# Interface review of a minibinder against RidA

The target is the enamine deaminase RidA from Alphaproteobacteria.

Target sequence: MKTDDITRVPNKTFPAKSSVATYRLPGGGGFLWAVATSPDRTQDIRVQTLGALGVIDKYLKGAGLDRTRTVKAEIVVTDHDNKPAFDEAWATWMPAGHGPVRSFVQSVMPEGDLIEIIITAALPA

Starting binder sequence: NNAPGKMDGDGDRPRTPEEEELAQKYLKEMRKLVKQAEEQRKNGSPAERKKFAQGAELTFIKAVEDFENDSEVSAEVHKLMAEIQKILAQ

Computed backbone of the complex, before any changes:
């Protein structure tokens, strides 16, 4: 297996972590992982959700993918009561029938961040 | 900026002429959506307002996709999306 079967976009401020990682199988296929928060942490949960989803779309497009290739989403929020507002924004973004497996959990995050989204997507065969 | 890393790795570089044109197109479209949000608040049915909101949200998502690395454009489109949401909630 070649050393370039894993590629990364390092985090700009802390390169020991990545915003995007891919793993390509020798015969085709593989996976992409991406993590995003909203570029503007001053906004409410709905706008921060939409912003994070825009960043995820950028990462998917950079790999030749779109949101329908998402197979898993791990969502962390600061307040679980935000789930209905999150779900409305999510439903705007994710077509029916293409939804990934999904977790939605509450935890502590940096000041201003209301949401973080990690996705796993399938690379084409 | 505080966003997760960027795929092209080039954060605050000057916009090309093509990028500048696209940025202005998004800003013009979103400012128009702010004005249209007021019409939807006044005159739209619940179904029409929901459809309008979804269209505005999709425009915003695309603007972030194209310009998240541009702190000036990203901040302005976030502000405009928050304004649309506030108008529709009145």
């Amino acid at each position: 297996m070649k050393t370039d079967d894993i590629t990364r976009v390092p985090n700009k401020t802390f390169p020991a972590k990545s915003s995007v990682a891919t793993y390509r199988l020798p015969g085709g296929g593989g996976f992409l992982w991406a993590v995003a928060t909203s570029p503007d942490r001053t906004q409410d949960i709905r706008v921060q959700t939409l912003g994070a989803l825009g960043v995820i779309d950028k990462y998917l497009k950079g790999a030749g993918l779109d949101r329908t290739r998402t197979v898993k989403a791990e969502i962390v929020v600061t307040d679980h009561d935000n789930k209905p507002a999150f779900d409305e924004a999510w439903a705007t973004w994710m077509p029916a029938g293409h939804g990934p497996v999904r977790s939605f959990v509450q935890s502590v995050m940096p000041e201003g961040d209301l949401i973080e989204i990690i996705i796993t997507a399938a690379l084409p065969a | 900026n505080n966003a997760p890393g960027k795929m092209d790795g080039d954060g605050d570089r000057p916009r090309t002429p093509e990028e500048e044109e696209l940025a202005q197109k998004y800003l013009k479209e979103m400012r128009k959506l702010v004005k249209q949000a007021e019409e939807q608040r006044k005159n739209g049915s619940p179904a029409e307002r929901k459809k309008f909101a979804q269209g505005a949200e999709l425009t915003f998502i695309k603007a972030v996709e194209d310009f998240e690395n541009d702190s000036e454009v990203s901040a302005e489109v976030h502000k405009l999306m928050a304004e649309i949401q506030k108008i529709l909630a009145q």

All structures and binding effects described here are computed, and none has been measured.

## Helix 2 and the loop that follows

The first candidate, N2E/V64R, ranks far worse than the starting design, which serves as the template (the best design so far). Binder N2 has no lasting target contact, while V64 in helix 2 rests against target P39, G51 and G54. The candidate has no reliable binding pose. Arginine may be too large to fit against those glycines, though the two edits are not separated.

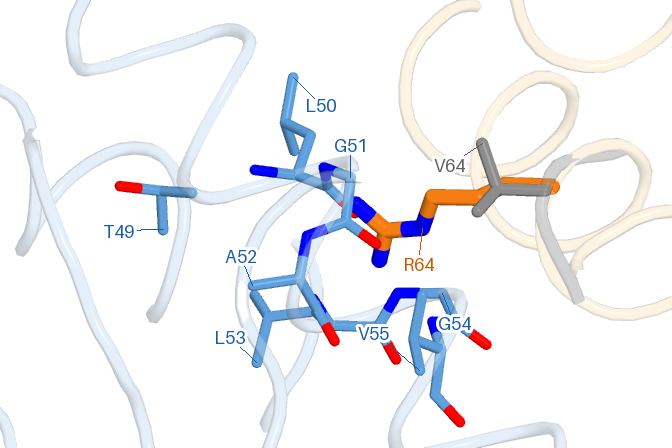
V64R overlaid on the template's pose, with the old side chain in gray, the new one in orange and target residues, including G51 and G54, in blue. Only one of the repeated predictions is pictured each time, with dashes for its possible hydrogen bonds; the text goes by what most predictions agree on, which may be fewer bonds.

E68A is predicted to destabilize the complex greatly. Binder E68, in the loop after helix 2, lies against target V55 and K58 and forms a salt bridge with the lysine. Alanine cannot make that bridge, which may be why the binder's placement becomes uncertain.

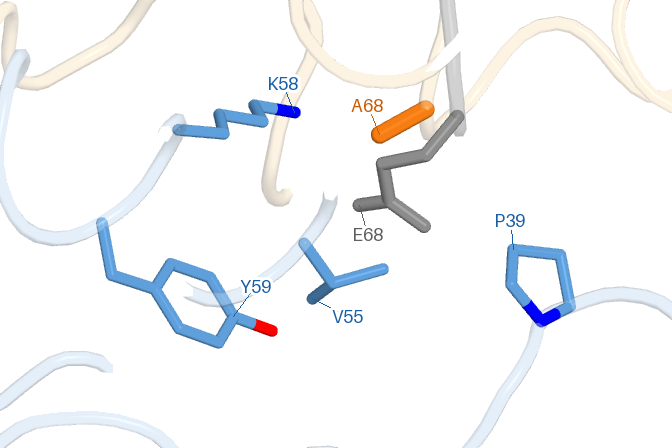
E68A overlaid on the template's pose, near target V55 and K58.

## Helix 3

N1R/A75G ranks far below the template. Neither N1, at the binder's start, nor A75, in helix 3, contacts the target consistently, so contacts do not explain why no dependable pose emerges. Glycine could weaken the helix, but its share is unknown.

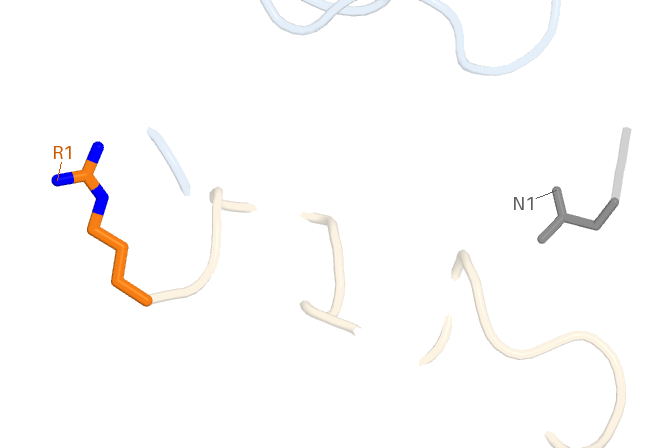
N1R overlaid on the template's pose, with no target residue near enough to draw.

A75R is predicted to be very harmful. It puts a long, charged side chain at a position with no regular target partner, and the binder is no longer placed reliably. The contacts offer no reason.

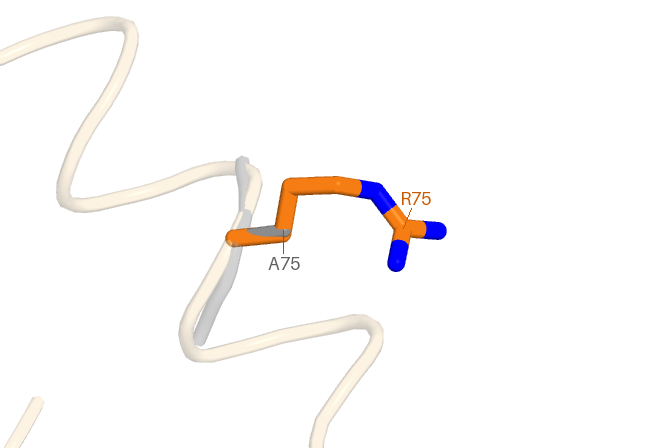
A75R overlaid on the template's pose, with no target residue close enough to show.

With A82E, the design ranks much worse. Binder A82 only grazes target Q43 and V47, and the glutamate version has no well-defined pose. A larger, charged group may be hard to accommodate beside the nonpolar valine.

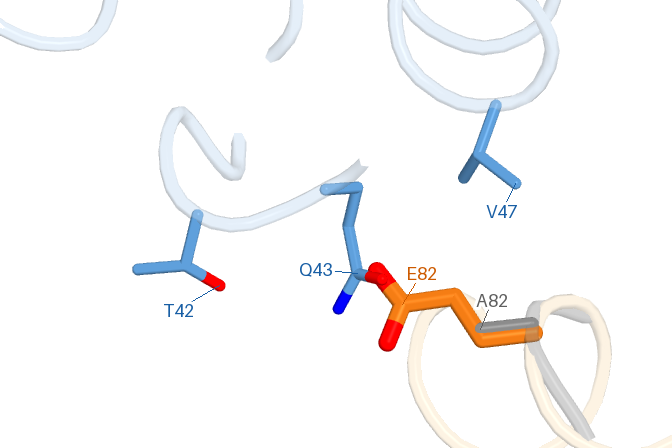
A82E overlaid on the template's pose, beside target T42, Q43 and V47.

## The charged patch at target D57, K58 and K61

E65A/E68A is predicted to stabilize the complex greatly, and it becomes the template, so later candidates carry both alanines. Binder E65 forms a salt bridge with target K61 but also sits close to the negative D57. A65 keeps the packing against target D57 and K58 without the charge, while A68 only brushes V55 and K58. A like-charge approach between binder K62 and target K61 also disappears.

Since E68A alone ranks far worse, E65A makes the difference when A68 is present. Relief of repulsion plausibly outweighs the lost salt bridges. E65A is not tried alone, so whether A68 contributes to the gain is open.

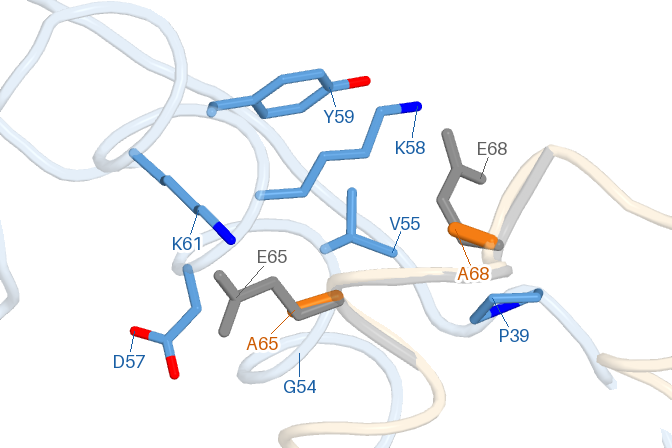
E65A/E68A with target V55, D57, K58 and K61.

## The surface around target V47, L50 and T92

A82L ranks far worse than the new template. Leucine, like alanine, makes only glancing contact with target Q43 and V47, so the extra bulk adds no real packing. Together with A82E, this suggests the position prefers a small residue, although the contacts show no cause.

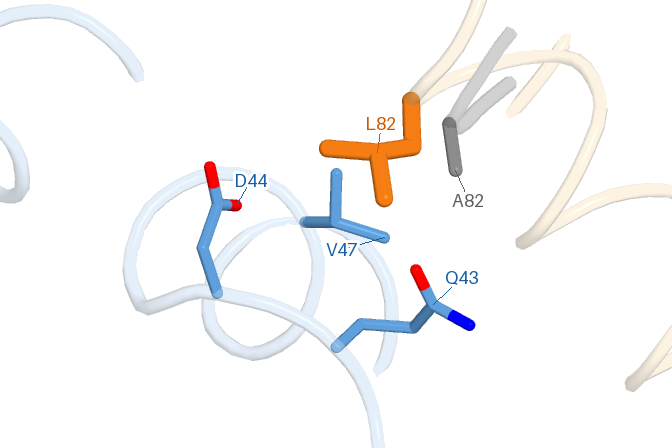
A82L beside target Q43, D44 and V47.

L58V/A82L is predicted to be strongly destabilizing. Binder L58 leans on target T92, and the edited binder has no trustworthy pose. Valine is shorter and less suited to a helix, but A82L already ranks far worse alone, so L58V cannot be judged separately.

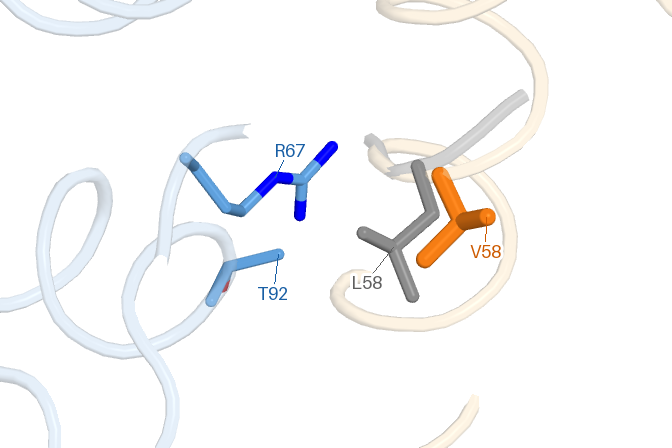
L58V overlaid on the template's pose, near target R67 and T92.

Q54M/I61A falls far below the template in rank. Binder Q54 just reaches target T92, whereas I61 nestles against L50 and W93. With both edits, the binding mode is unresolved. Lost hydrophobic packing at position 61 is a likely cause, though Q54M may contribute.

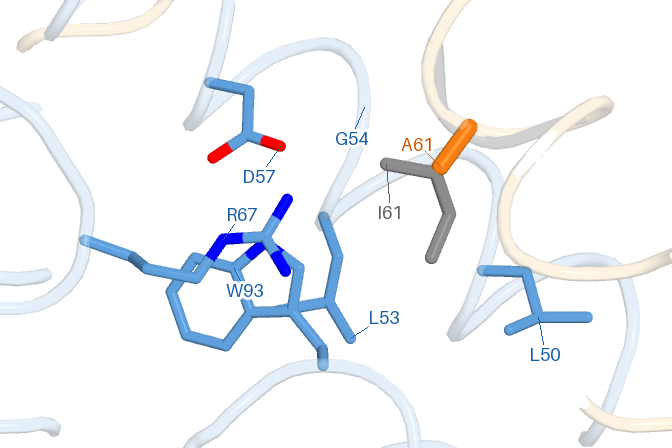
I61A overlaid on the template's pose, facing target L50, L53 and W93.

## The N-terminal loop and the middle of helix 2

M7Y is predicted to be highly harmful. M7, in the binder's N-terminal loop, has no persistent target contact, and the tyrosine version cannot be positioned with confidence. The contacts leave this unexplained.

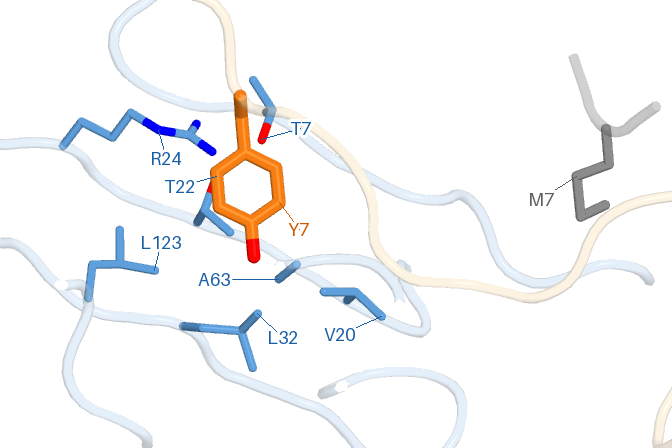
M7Y overlaid on the template's pose, near target V20, T22, R24 and L32.

I61V ranks far worse. Valine keeps the branched, nonpolar character of the isoleucine that meets target L50 and W93 and is only one carbon smaller, yet no reliable pose remains. The patch seems to need isoleucine's full reach.

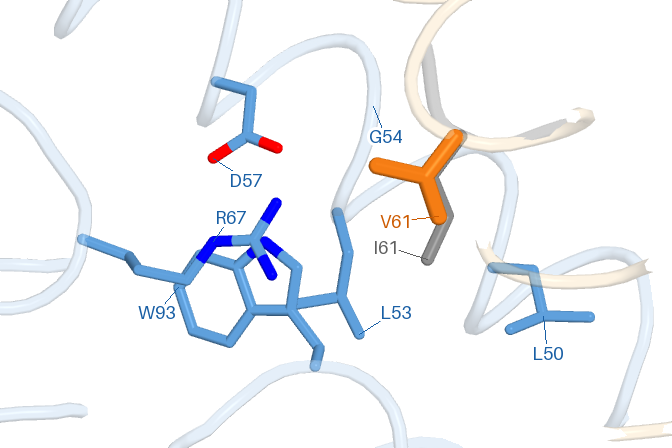
I61V overlaid on the template's pose, with target L50 and W93.

P4I/L58Y is predicted to destabilize the complex severely. Binder P4 has no stable contact with the target, L58 packs against target T92, and the candidate's placement is doubtful. An aromatic ring may fit poorly there, or removing proline may alter the loop, and this pair cannot distinguish the two.

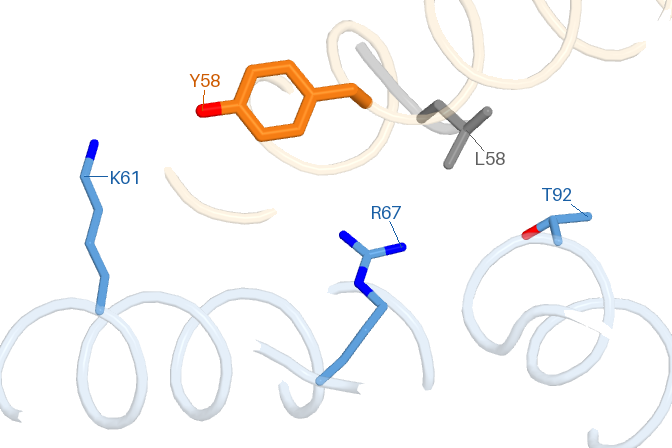
L58Y with target K61, R67 and T92.

For I61S, the ranking is much worse than the template's. A small polar side chain replaces the one covering target L50 and W93, and no clear binding mode results. This agrees with the alanine and valine variants, each of which removes nonpolar bulk from position 61.

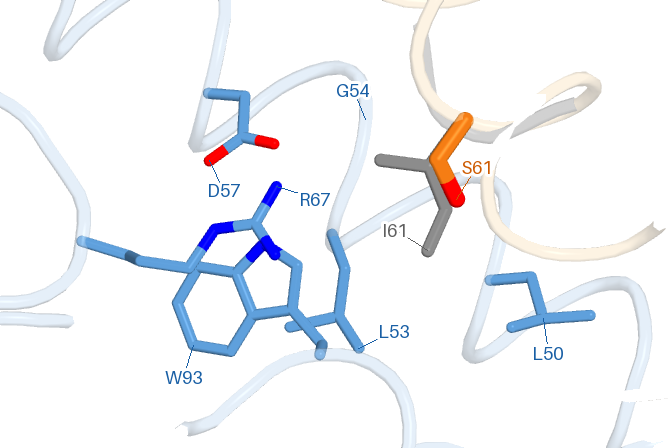
I61S overlaid on the template's pose, opposite target L50 and W93.

## Helix 2 and the binder's loops

N69L is predicted to be very harmful. Binder N69, in the loop after helix 2, hydrogen-bonds to target K58. A leucine side chain cannot accept that bond and would bring a nonpolar group near a charge, which may explain the uncertain pose.

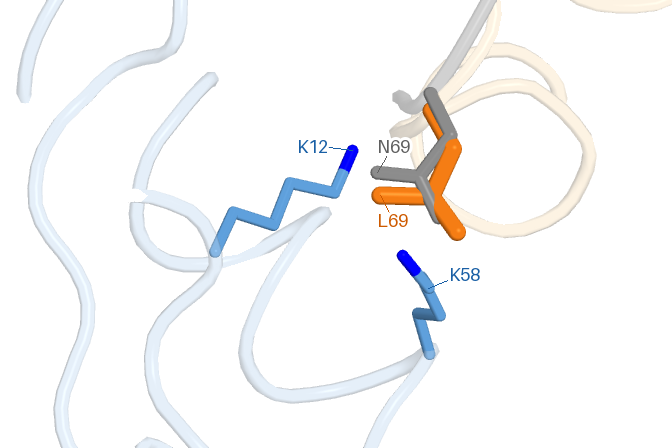
N69L overlaid on the template's pose, near target K12 and K58.

V64Y ranks far behind the template. Binder V64 sits over target G51 and G54, where the absence of side chains lets the helices approach closely. Tyrosine, like arginine in the first candidate, yields no dependable pose, suggesting little room for a large residue.

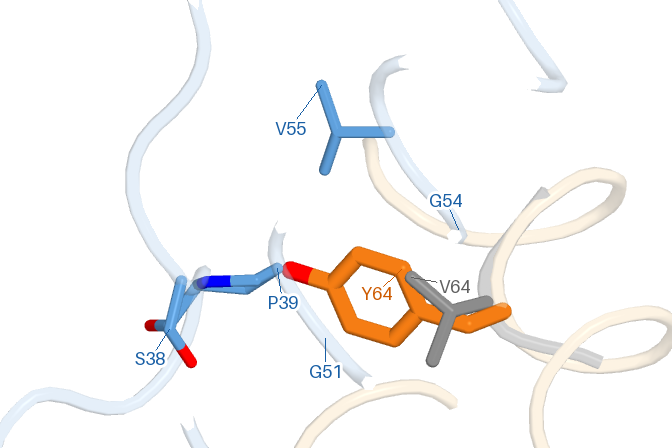
V64Y overlaid on the template's pose, against target P39, G51 and G54.

D10R is predicted to destabilize the complex markedly. Binder D10, in the N-terminal loop, makes slight contact with target K12, and the edit leaves the binder without a convincing placement. Reversing the charge could turn attraction into repulsion, although so light a contact makes that tentative.

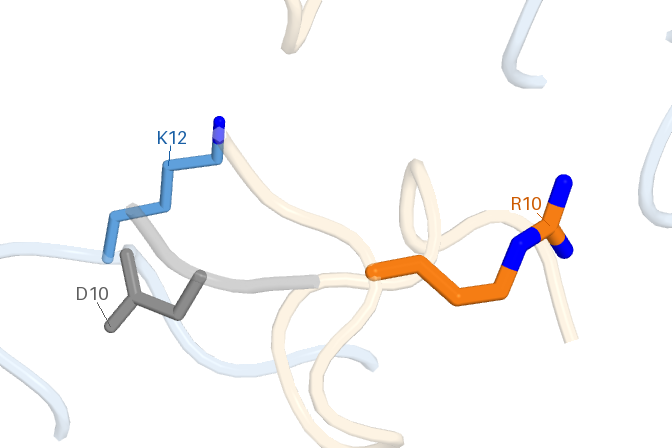
D10R overlaid on the template's pose, beside target K12.

## The edge near target R46

A53R ranks better and becomes the template. Binder A53, in helix 2, has no consistent target contact. R53 comes close to the likewise positive target R46, and the salt bridge between binder E57 and R46 is lost. Both changes look unfavorable, so the contacts do not account for the gain. Target E88 is nearby and might offer some attraction, but no salt bridge to it is seen.

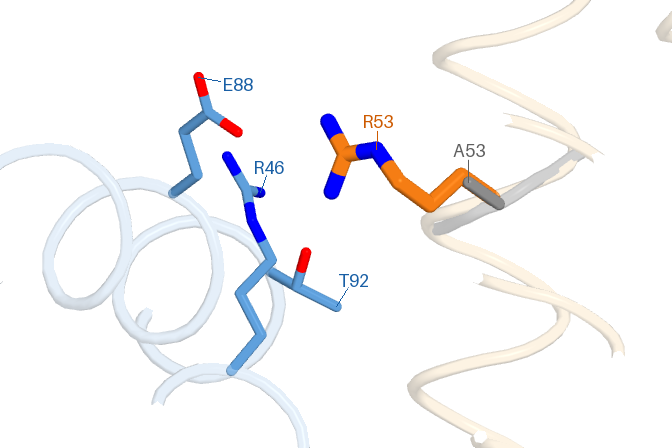
A53R with target R46, E88 and T92.

## The interface as a whole

The best design overall is A53R/E65A/E68A, which ranks far better than the start and has a confidently predicted interface.

Final binder sequence: NNAPGKMDGDGDRPRTPEEEELAQKYLKEMRKLVKQAEEQRKNGSPAERKKFRQGAELTFIKAVADFANDSEVSAEVHKLMAEIQKILAQ

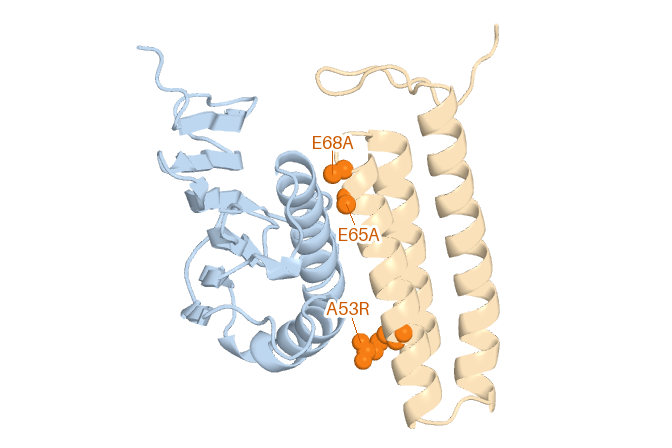
The final complex, with the target in pale blue, the binder in pale orange and the side chains changed by A53R/E65A/E68A as orange spheres.

The predictions favor a nonpolar face on binder helix 2. F60 covers target V47, L50 and G51, I61 meets L50 and W93, and V64 fits over G51 and G54. Position 61 appears to need a full-sized hydrophobic side chain and position 64 a compact one, while F60 is untested. Alongside them, binder Q54 and L58 rest on target T92, and H78 on P39 and D40.

Polar contacts surround this core. Binder E57 hydrogen-bonds to target T92, N69 to K58 and Q85 to D44, and binder D66 forms a salt bridge with K61. Of these, only N69 is edited, and the result favors keeping its hydrogen bond. Near target D57 and K58, alanines at both 65 and 68 are preferred to glutamates, and arginine is preferred to alanine at 53 for reasons that remain unclear.

The predictions argue against shrinking binder position 61, enlarging 64 or 82, making 69 nonpolar, reversing the charge at 10, or removing E68 while E65 remains. They also disfavor M7Y and A75R, so a position without steady target contacts should not be assumed free to change.